Student: What is the target, and how does the starting design sit on it?

The target, a DUF5678 domain-containing protein from the TACK group: MSAVRDLLEYRRARLWFINNKERIRGSFSGKYVAILGERVIDNDSDKFLLIQRLWSRGIFPGPVLIERVD

The starting antibody Fv: VH: EVQLQQSGAELVRPGSSVKISCKGSGYSITRNFINWVKQRPGQGLEWIGQIFPRDGIINYNGKFKGKATLTADKSSSTAYMQLSSLTSEDSAVYFCASVYNPETFGLDFWGQGTSVTVSS VL: DIVLTQSPASLTVSLGQRATISCRASESVSSFFLDFLHWYQQKPGQPPKLLIYRASNLASGIPARFSGSGSRTDFTLTINPVEADDVATYYCQQNLKGRGTFGGGTKLEIK

Folding the sequences together gives this model.
């Protein structure tokens, strides 16, 4: 059902991350970022703490991309 | 050494309340959720709820809403669970548990358990 | 809440044989290629010990004769070969939406 929409939204976030990698690195180097659609919605140096906050907000699991920013 | 240290066994009367503690030693309880799990003698594991002390987020199993109250004291790295209006059904071992390795999402870090016996 | 049903409730096997334990969820516990299903071993008088996390990943210090498989609603813990030290009760647990629930447990015995 909504799995197709979730996969498309996840792909949108992945493409956006790839296309904006330099700008994201400027703000979030060394951190994990959570990307929903085409926007960074949260970040943390600790991946698990980031996921726990998204979990508590009902965003995770869902079409949120979680990536390490080098 | 990293430990979750729980308070000692409790023998209590029906209708009373009890408060059990779970202290992180060498480990800050603000890093992750502290989960509470009930196990009656000879029975399975039952999730009670969890508290995320850093953000004050608490999630309960609906069966335990009104029975269990979760709190935490960040400065002493101690989580608490209070059980109210005790009956014989509350006689059990109670565990606190957390995620030590953040990649697992699983409960790989457990306290030793606290036995609560409700007796008339 | 998501209900986890384990089968069988008890299992008796010979040393060296394969043991297979099933966990079925009332709704999917998987999202975006992540499985929020974990397996624990518990021996009498001890807290549970994490064996398998996220359906198929071996926890630190756990022998490779333990393996997990499955996705979405159907999951399997396999012990092959079974050794004497494996006498215990095994639980599955899901925590997809932060609300962790356990299966009813499977007691493994050696004949």
């Amino acid at each position: 059902m909504s799995a197709v929409r979730d996969l498309l939204e996840y792909r949108r976030a992945r493409l956006w991350f790839i296309n904006n990698k330099e700008r994201i690195r400027g703000s979030f180097s060394g951190k994990y970022v959570a990307i929903l659609g085409e926007r960074v919605i949260d970040n943390d140096s600790d991946k698990f703490l980031l996921i726990q906050r998204l979990w508590s907000r009902g965003i995770f699991p869902g079409p949120v991309l979680i990536e390490r920013v080098d | 050494e990293v430990q979750l240290q729980q308070s000692g066994a409790e023998l209590v009367r029906p209708g009373s309340s009890v408060k059990i503690s779970c202290k992180g030693s060498g480990y800050s309880i603000t890093r992750n959720f502290i989960n509470w799990v009930k196990q009656r003698p000879g029975q399975g594991l039952e999730w009670i709820g969890q508290i995320f002390p850093r953000d004050g987020i608490i999630n309960y199993n609906g069966k335990f809403k009104g029975k269990a109250t979760l709190t935490a004291d960040k400065s002493s790295s101690t989580a608490y669970m209070q059980l109210s209006s005790l009956t014989s059904e509350d006689s059990a071992v109670y565990f606190c548990a957390s995620v030590y390795n953040p990649e697992t999402f699983g409960l790989d870090f457990w306290g030793q358990g606290t036995s609560v016996t409700v007796s008339s | 809440d998501i209900v986890l049903t384990q089968s069988p409730a008890s299992l008796t096997v010979s040393l060296g044989q394969r043991a297979t334990i099933s966990c079925r969820a009332s709704e999917s516990v998987s999202s975006f290629f992540l499985d929020f299903l974990h397996w624990y071993q518990q021996k009498p008088g001890q807290p549970p010990k994490l064996l398998i996390y996220r359906a198929s990943n071996l926890a630190s210090g756990i022998p490779a004769r333990f393996s997990g498989s499955g996705s979405r609603t159907d999951f399997t813990l396999t012990i092959n070969p079974v050794e004497a030290d494996d006498v215990a009760t095994y639980y599955c647990q899901q925590n997809l939406k932060g609300r962790g629930t356990f299966g009813g447990g499977t007691k493994l015995e050696i004949k």

Tutor: The starting design has no confidently predicted placement on the target. Every structure and binding effect we discuss is computed, and none is measured. Residues are numbered sequentially along each chain, with VH and VL marking the antibody's.

Student: What does VH R54I do?

Tutor: It gives a predicted gain and is carried forward. Ile54, in CDR-H2, makes no lasting contact with the target, so contacts don't explain the result. Removing a positive charge near the target's Arg53 may help, but there is no reliable earlier pose to compare.

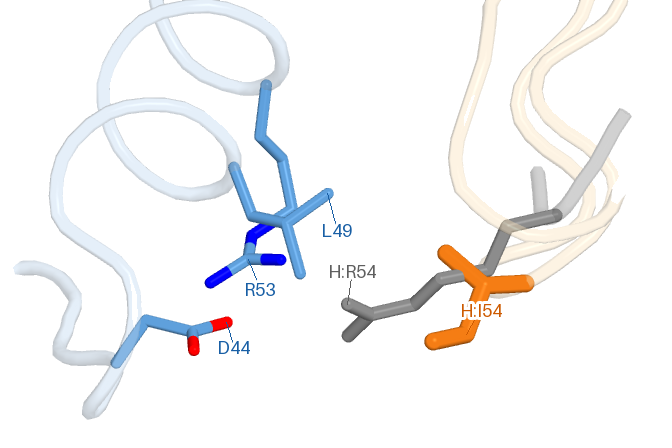
VH R54I near target Asp44, Leu49 and Arg53, with the old side chain gray, the new one orange and target residues blue. Dashes in these pictures mark polar contacts in a single prediction; the discussion ignores those that don't recur across predictions.

Student: And VH F52T+N59I with VL F32I?

Tutor: That is a predicted loss, and the pose becomes uncertain. In the running best, VH Phe52 rests on target Leu49, VH Asn59 hydrogen-bonds to the backbone of target Ser56, and VL Phe32 covers target Asp6, Pro61, Gly62 and Pro63. Isoleucine's side chain cannot form that bond, and both rings give way to smaller groups. Any of these could be responsible.

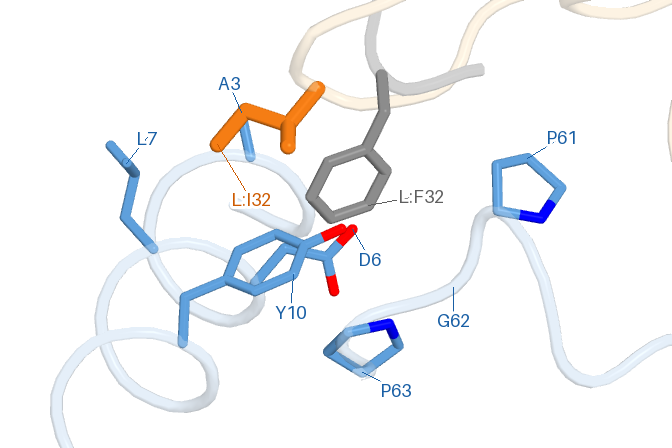
VL F32I with target Ala3, Asp6, Leu7, Tyr10 and Pro61 to Pro63.

Student: What about VH F52W+D55E with VL S31V?

Tutor: This step is predicted to destabilize the complex, leaving no reliable pose. Beforehand, VH Phe52 touches target Leu49, VH Asp55 forms a salt bridge with target Arg53, and VL Ser31 lies against target Pro61. All the replacements are larger, so crowding is plausible, but their effects can't be separated.

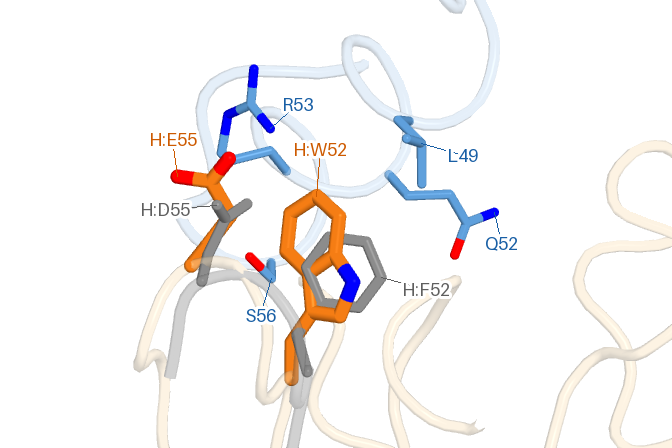
VH F52W+D55E laid onto the earlier pose, beside target Leu49, Gln52, Arg53 and Ser56.

Student: How does VH P102K fare?

Tutor: It brings a predicted gain and joins the running best. In CDR-H3, Pro102 packs against target Phe48 and Gln52, and its backbone hydrogen-bonds to Gln52. Lysine keeps all that and also reaches target Leu49. Its long hydrocarbon stem probably suits this greasy helix surface while leaving the charged tip exposed.

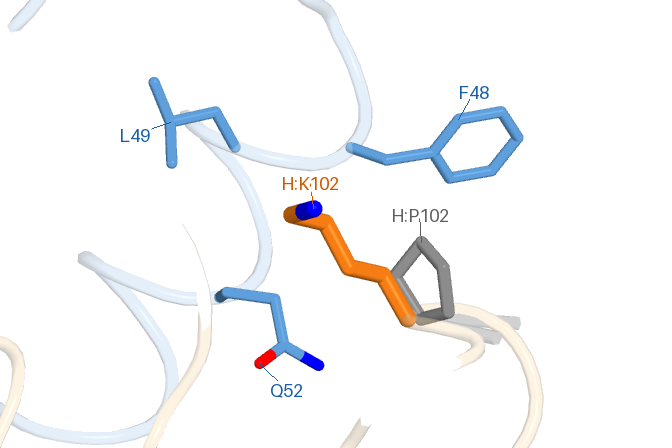
VH P102K with target Phe48, Leu49 and Gln52.

Student: What comes of VH V99I+E103R with VL L34I?

Tutor: The prediction is essentially unchanged, so the running best stays. VH Val99 only grazes target Gln52, whereas Ile99 meets target Trp55. VH 103 stays on target Phe48 despite the charge reversal, and VL 34 stays on target Phe60. Elsewhere, VH Phe105 picks up target Gln52 while VL Phe32 lets go of target Pro63.

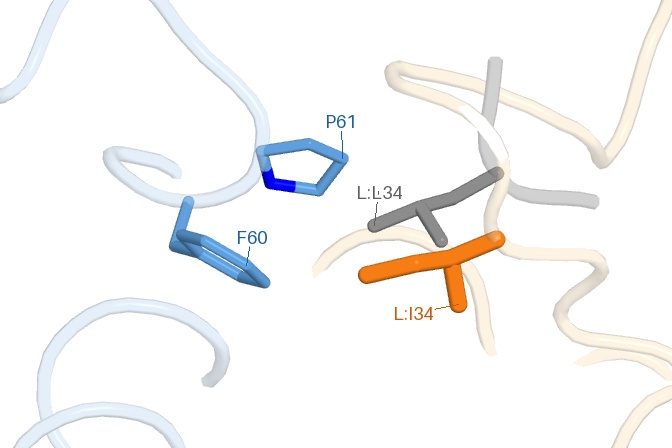
VL L34I with target Phe60 and Pro61.

Student: And VH F105L?

Tutor: A large predicted loss follows, with no dependable pose. Phe105, in CDR-H3, lies against target Trp55. Leucine is hydrophobic too, but lacks the broad, flat face, which suggests that ring-to-ring packing matters here.

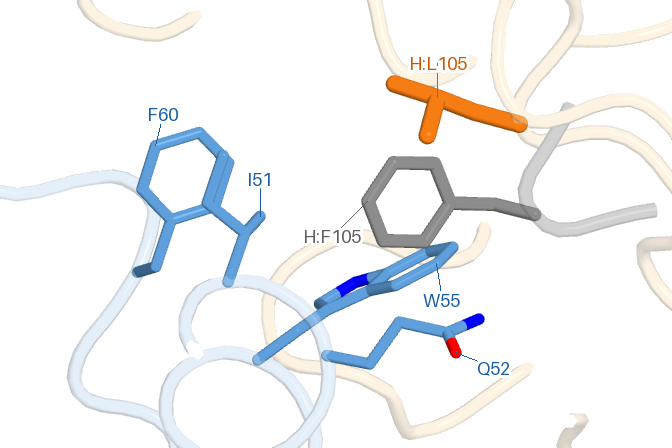
VH F105L with target Ile51, Gln52, Trp55 and Phe60.

Student: What does VH V99I do alone?

Tutor: It makes no appreciable predicted difference and is not kept. Again isoleucine trades a glancing touch on target Gln52 for packing on Trp55, and VH Phe105 reaches Gln52. The extra methyl group seems to fit, but a new contact need not bring a benefit.

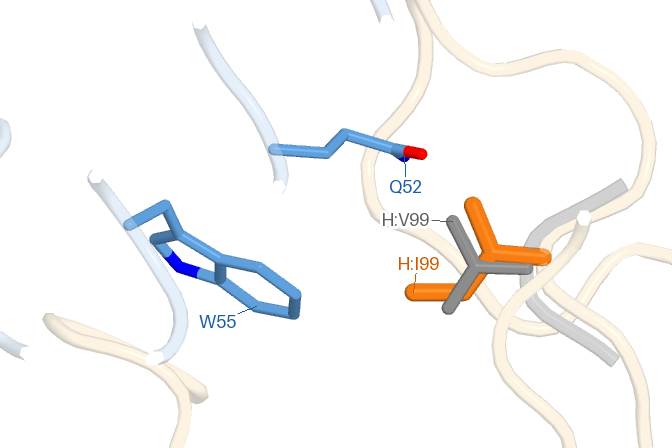
VH V99I with target Gln52 and Trp55.

Student: How about VH F52L+E103R with VL L34I?

Tutor: Together they are predicted to stabilize the complex greatly, and all are carried forward. VH Leu52 keeps the old ring's contact with target Leu49 and adds Arg53. VH Arg103 remains on target Phe48, and VL Ile34 extends from target Phe60 to Pro61. Elsewhere, VH Arg31 gains a salt bridge with target Asp44, and VH Phe105 adds target Ile51 and Gln52.

E103R and L34I were neutral alongside V99I, so F52L is the likeliest contributor, perhaps because leucine lets the helix settle more snugly. It isn't tested alone, though, and may need its partners.

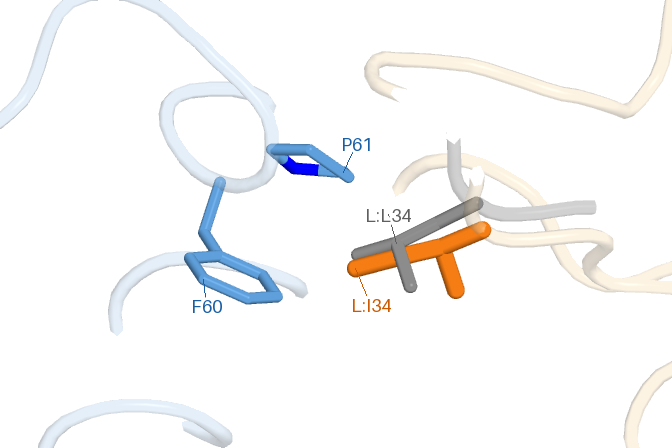
VL L34I with target Phe60 and Pro61.

Student: What happens with VH Q50M and VL S31M+F32L?

Tutor: Predicted binding holds level, and the changes are left behind. VH Met50 keeps glutamine's contact with target Trp55 and adds Ser56, while VL Met31 sits on target Pro61 as serine does. VL Leu32 retains target Pro61 and Gly62 but loses the ring's contact with Asp6, and VH Phe105 leaves target Ile51. Small gains and losses may cancel.

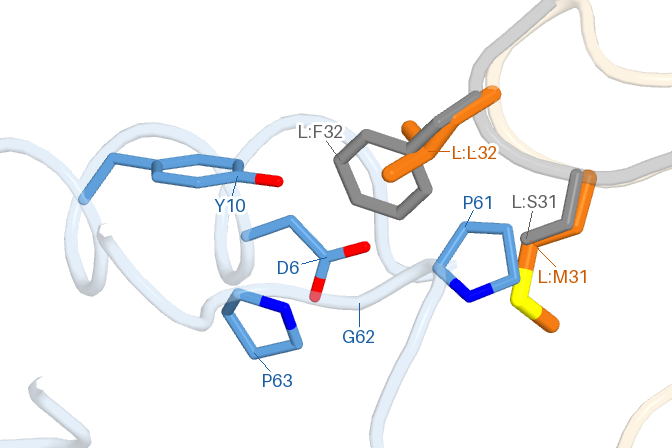
VL S31M+F32L with target Asp6, Tyr10 and Pro61 to Pro63.

Student: And VH V99I with VL S31Y+D35S?

Tutor: The result is a predicted gain, and this becomes the running best. In CDR-L1, Ser31 touches only target Pro61, while Tyr31 spreads over Asp6, Pro61 and Gly62 and hydrogen-bonds to Asp6. VL Phe32 moves off Pro61 and Gly62 onto target Ala3 and Leu7. VH Ile99 meets target Trp55, VH Lys102 gains a salt bridge with target Asp46, and VH Phe105 loses target Ile51.

Tyrosine looks well suited, with a ring for the proline and a hydroxyl for the acid. Still, the credit is shared: VL 35 has no stable contact before or after, but losing its charge could matter indirectly.

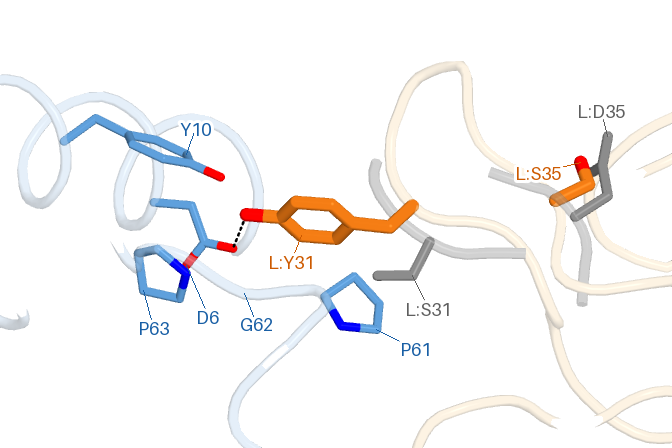
VL S31Y+D35S with target Asp6, Tyr10 and Pro61 to Pro63.

Student: What does VH F105Q give?

Tutor: It is predicted to destabilize the complex severely, and no trustworthy pose remains. Phe105 packs on target Gln52 and Trp55, and glutamine replaces its ring with a flexible polar group. Since leucine also fares badly, the position appears to need the ring's size and shape, beyond mere hydrophobicity.

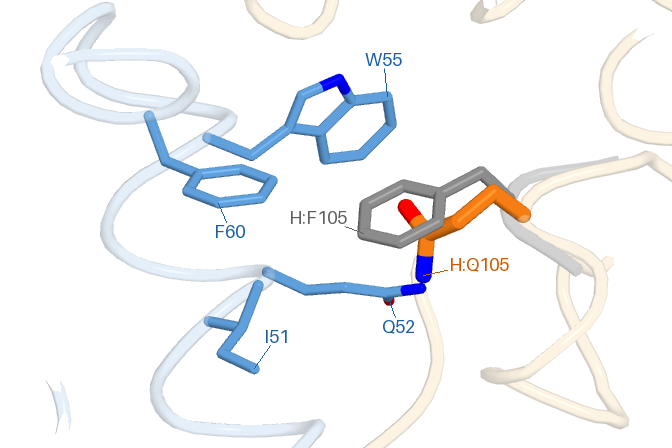
VH F105Q laid onto the earlier pose, beside target Ile51, Gln52, Trp55 and Phe60.

Student: What about VL Y31F+F32L+G98S?

Tutor: They produce a predicted loss, and the pose shifts. Without the hydroxyl, VL Phe31 gives up target Asp6 and lies on Phe60, Pro61 and Gly62. VL Leu32 leaves target Ala3 and Leu7, only brushing Tyr10, Phe60, Val64 and Ile66. In CDR-L3, Gly98 skims target Trp55 and Ser56, whereas Ser98 packs on Trp55 and hydrogen-bonds to its backbone.

VH Arg103 gains target Leu49 and a salt bridge with Asp46. However, VH Arg31 loses target Asp44, VH Phe33 loses Gln52, and VH Gln50 loses Trp55. The new contacts apparently don't repay the old, though no single change can be blamed.

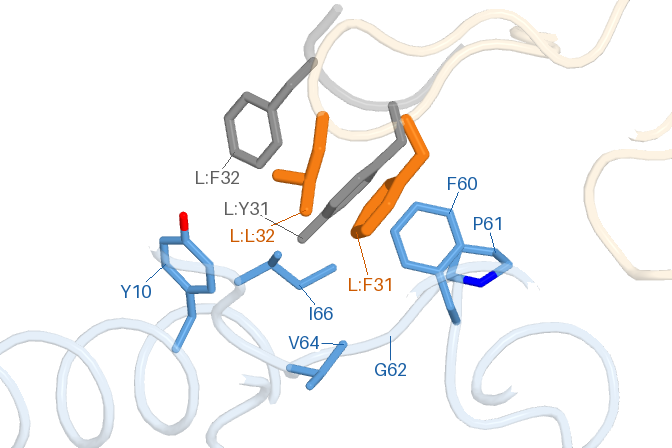
VL Y31F+F32L with the old binder laid onto the new pose, beside target Tyr10, Phe60, Pro61, Gly62, Val64 and Ile66.

Student: And VH K102P+T104S with VL Y31S?

Tutor: The complex is predicted to be less stable. VH Pro102 keeps target Leu49 and Gln52 but lacks lysine's salt bridge with Asp46, its packing on Phe48 and the backbone bond to Gln52. VL Ser31 touches only target Phe60, giving up Asp6, Pro61 and Gly62, and VL Phe32 comes off target Ala3 and Leu7. VH 104 has no persistent contact either way, so the two reversions are the likelier cause.

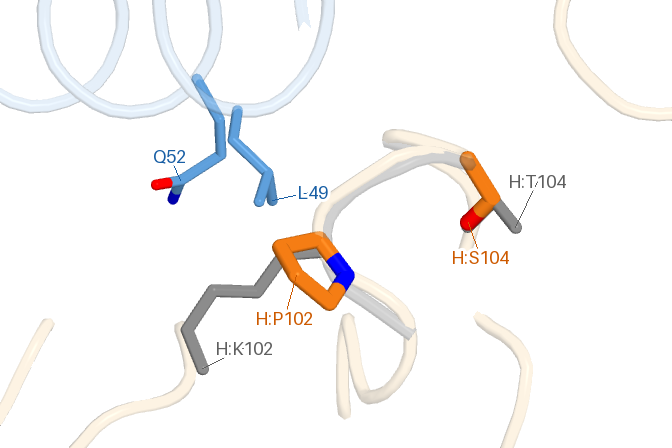
VH K102P+T104S with the old binder laid onto the new pose, beside target Leu49 and Gln52.

Student: How does VH L52I turn out?

Tutor: It causes a large predicted loss. Leu52 rests on target Leu49, but Ile52 sits against Gln52 and Arg53 instead. VH Lys102 loses its salt bridge with target Asp46 and its backbone bond to Gln52. VH Phe105 swaps target Gln52 for Ile51, and VL Lys97 gains a hydrogen bond to the backbone of target Pro61.

These isomers differ in shape, with isoleucine branching right beside the backbone. That may disturb how the helix sits against the loops. Threonine branches there too, and also appears in a losing step.

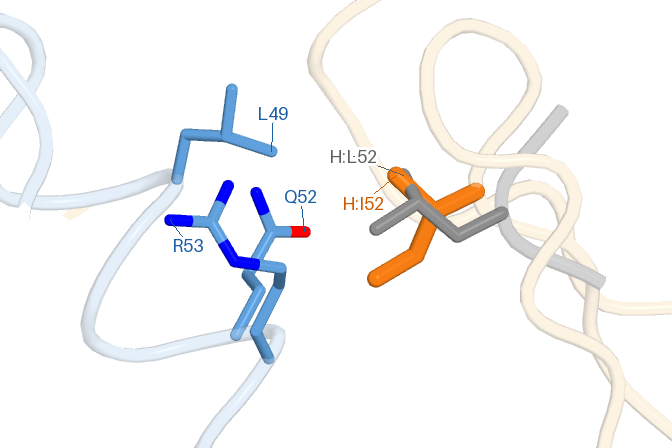
VH L52I with target Leu49, Gln52 and Arg53.

Student: And VH I57G?

Tutor: The predicted effect is neutral, and the running best stands. Ile57 leans on target Arg53, while glycine makes no lasting contact, and the salt bridge from VH Asp55 to Arg53 disappears too. These contacts seem to contribute little, perhaps because they are exposed to water.

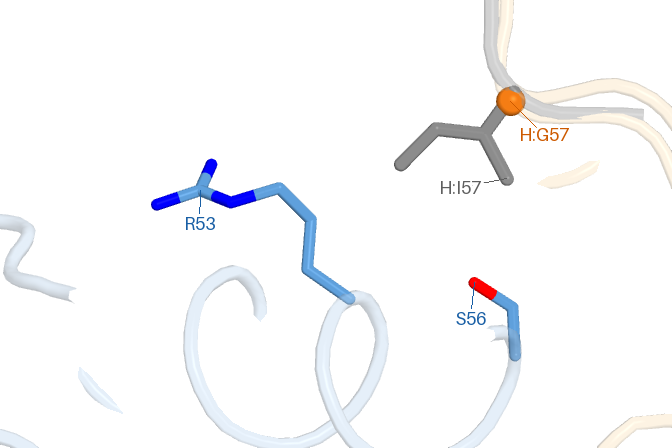
VH I57G with target Arg53 and Ser56.

Student: Which design is best overall?

Tutor: The one carrying VH F52L+R54I+V99I+P102K+E103R and VL S31Y+L34I+D35S. It shows a large predicted gain over the start and has a confidently modelled interface.

Its sequence: VH: EVQLQQSGAELVRPGSSVKISCKGSGYSITRNFINWVKQRPGQGLEWIGQILPIDGIINYNGKFKGKATLTADKSSSTAYMQLSSLTSEDSAVYFCASIYNKRTFGLDFWGQGTSVTVSS VL: DIVLTQSPASLTVSLGQRATISCRASESVSYFFISFLHWYQQKPGQPPKLLIYRASNLASGIPARFSGSGSRTDFTLTINPVEADDVATYYCQQNLKGRGTFGGGTKLEIK

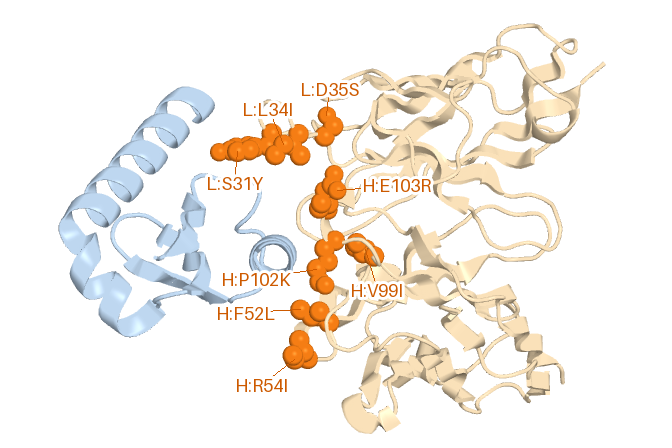
The whole final complex, with the target pale blue, the binder pale orange and side chains that differ from the start as orange spheres.

Student: So what does this target want from a binder?

Tutor: The predictions favor close packing along the target helix from Phe48 to Ser56, especially around Gln52 and Trp55, with VH Phe33, Gln50 and Ile99 and VL Phe36 and Asn95 all meeting the tryptophan. The clearest preferences are phenylalanine at VH 105 against Trp55, leucine at VH 52 against Leu49, and lysine at VH 102, lying across Phe48, Leu49 and Gln52 and pairing with Asp46.

With less certainty, since the changes come in groups, they favor tyrosine at VL 31 to link target Asp6 with Pro61 and Gly62, and phenylalanine at VL 32 against Ala3 and Leu7. Away from direct contact, isoleucine is preferred to arginine at VH 54, while the contacts of VH Asp55 and Ile57 with target Arg53 look dispensable.

They argue against giving up the ring at VH 105, branching next to the backbone at VH 52, and returning to proline at VH 102.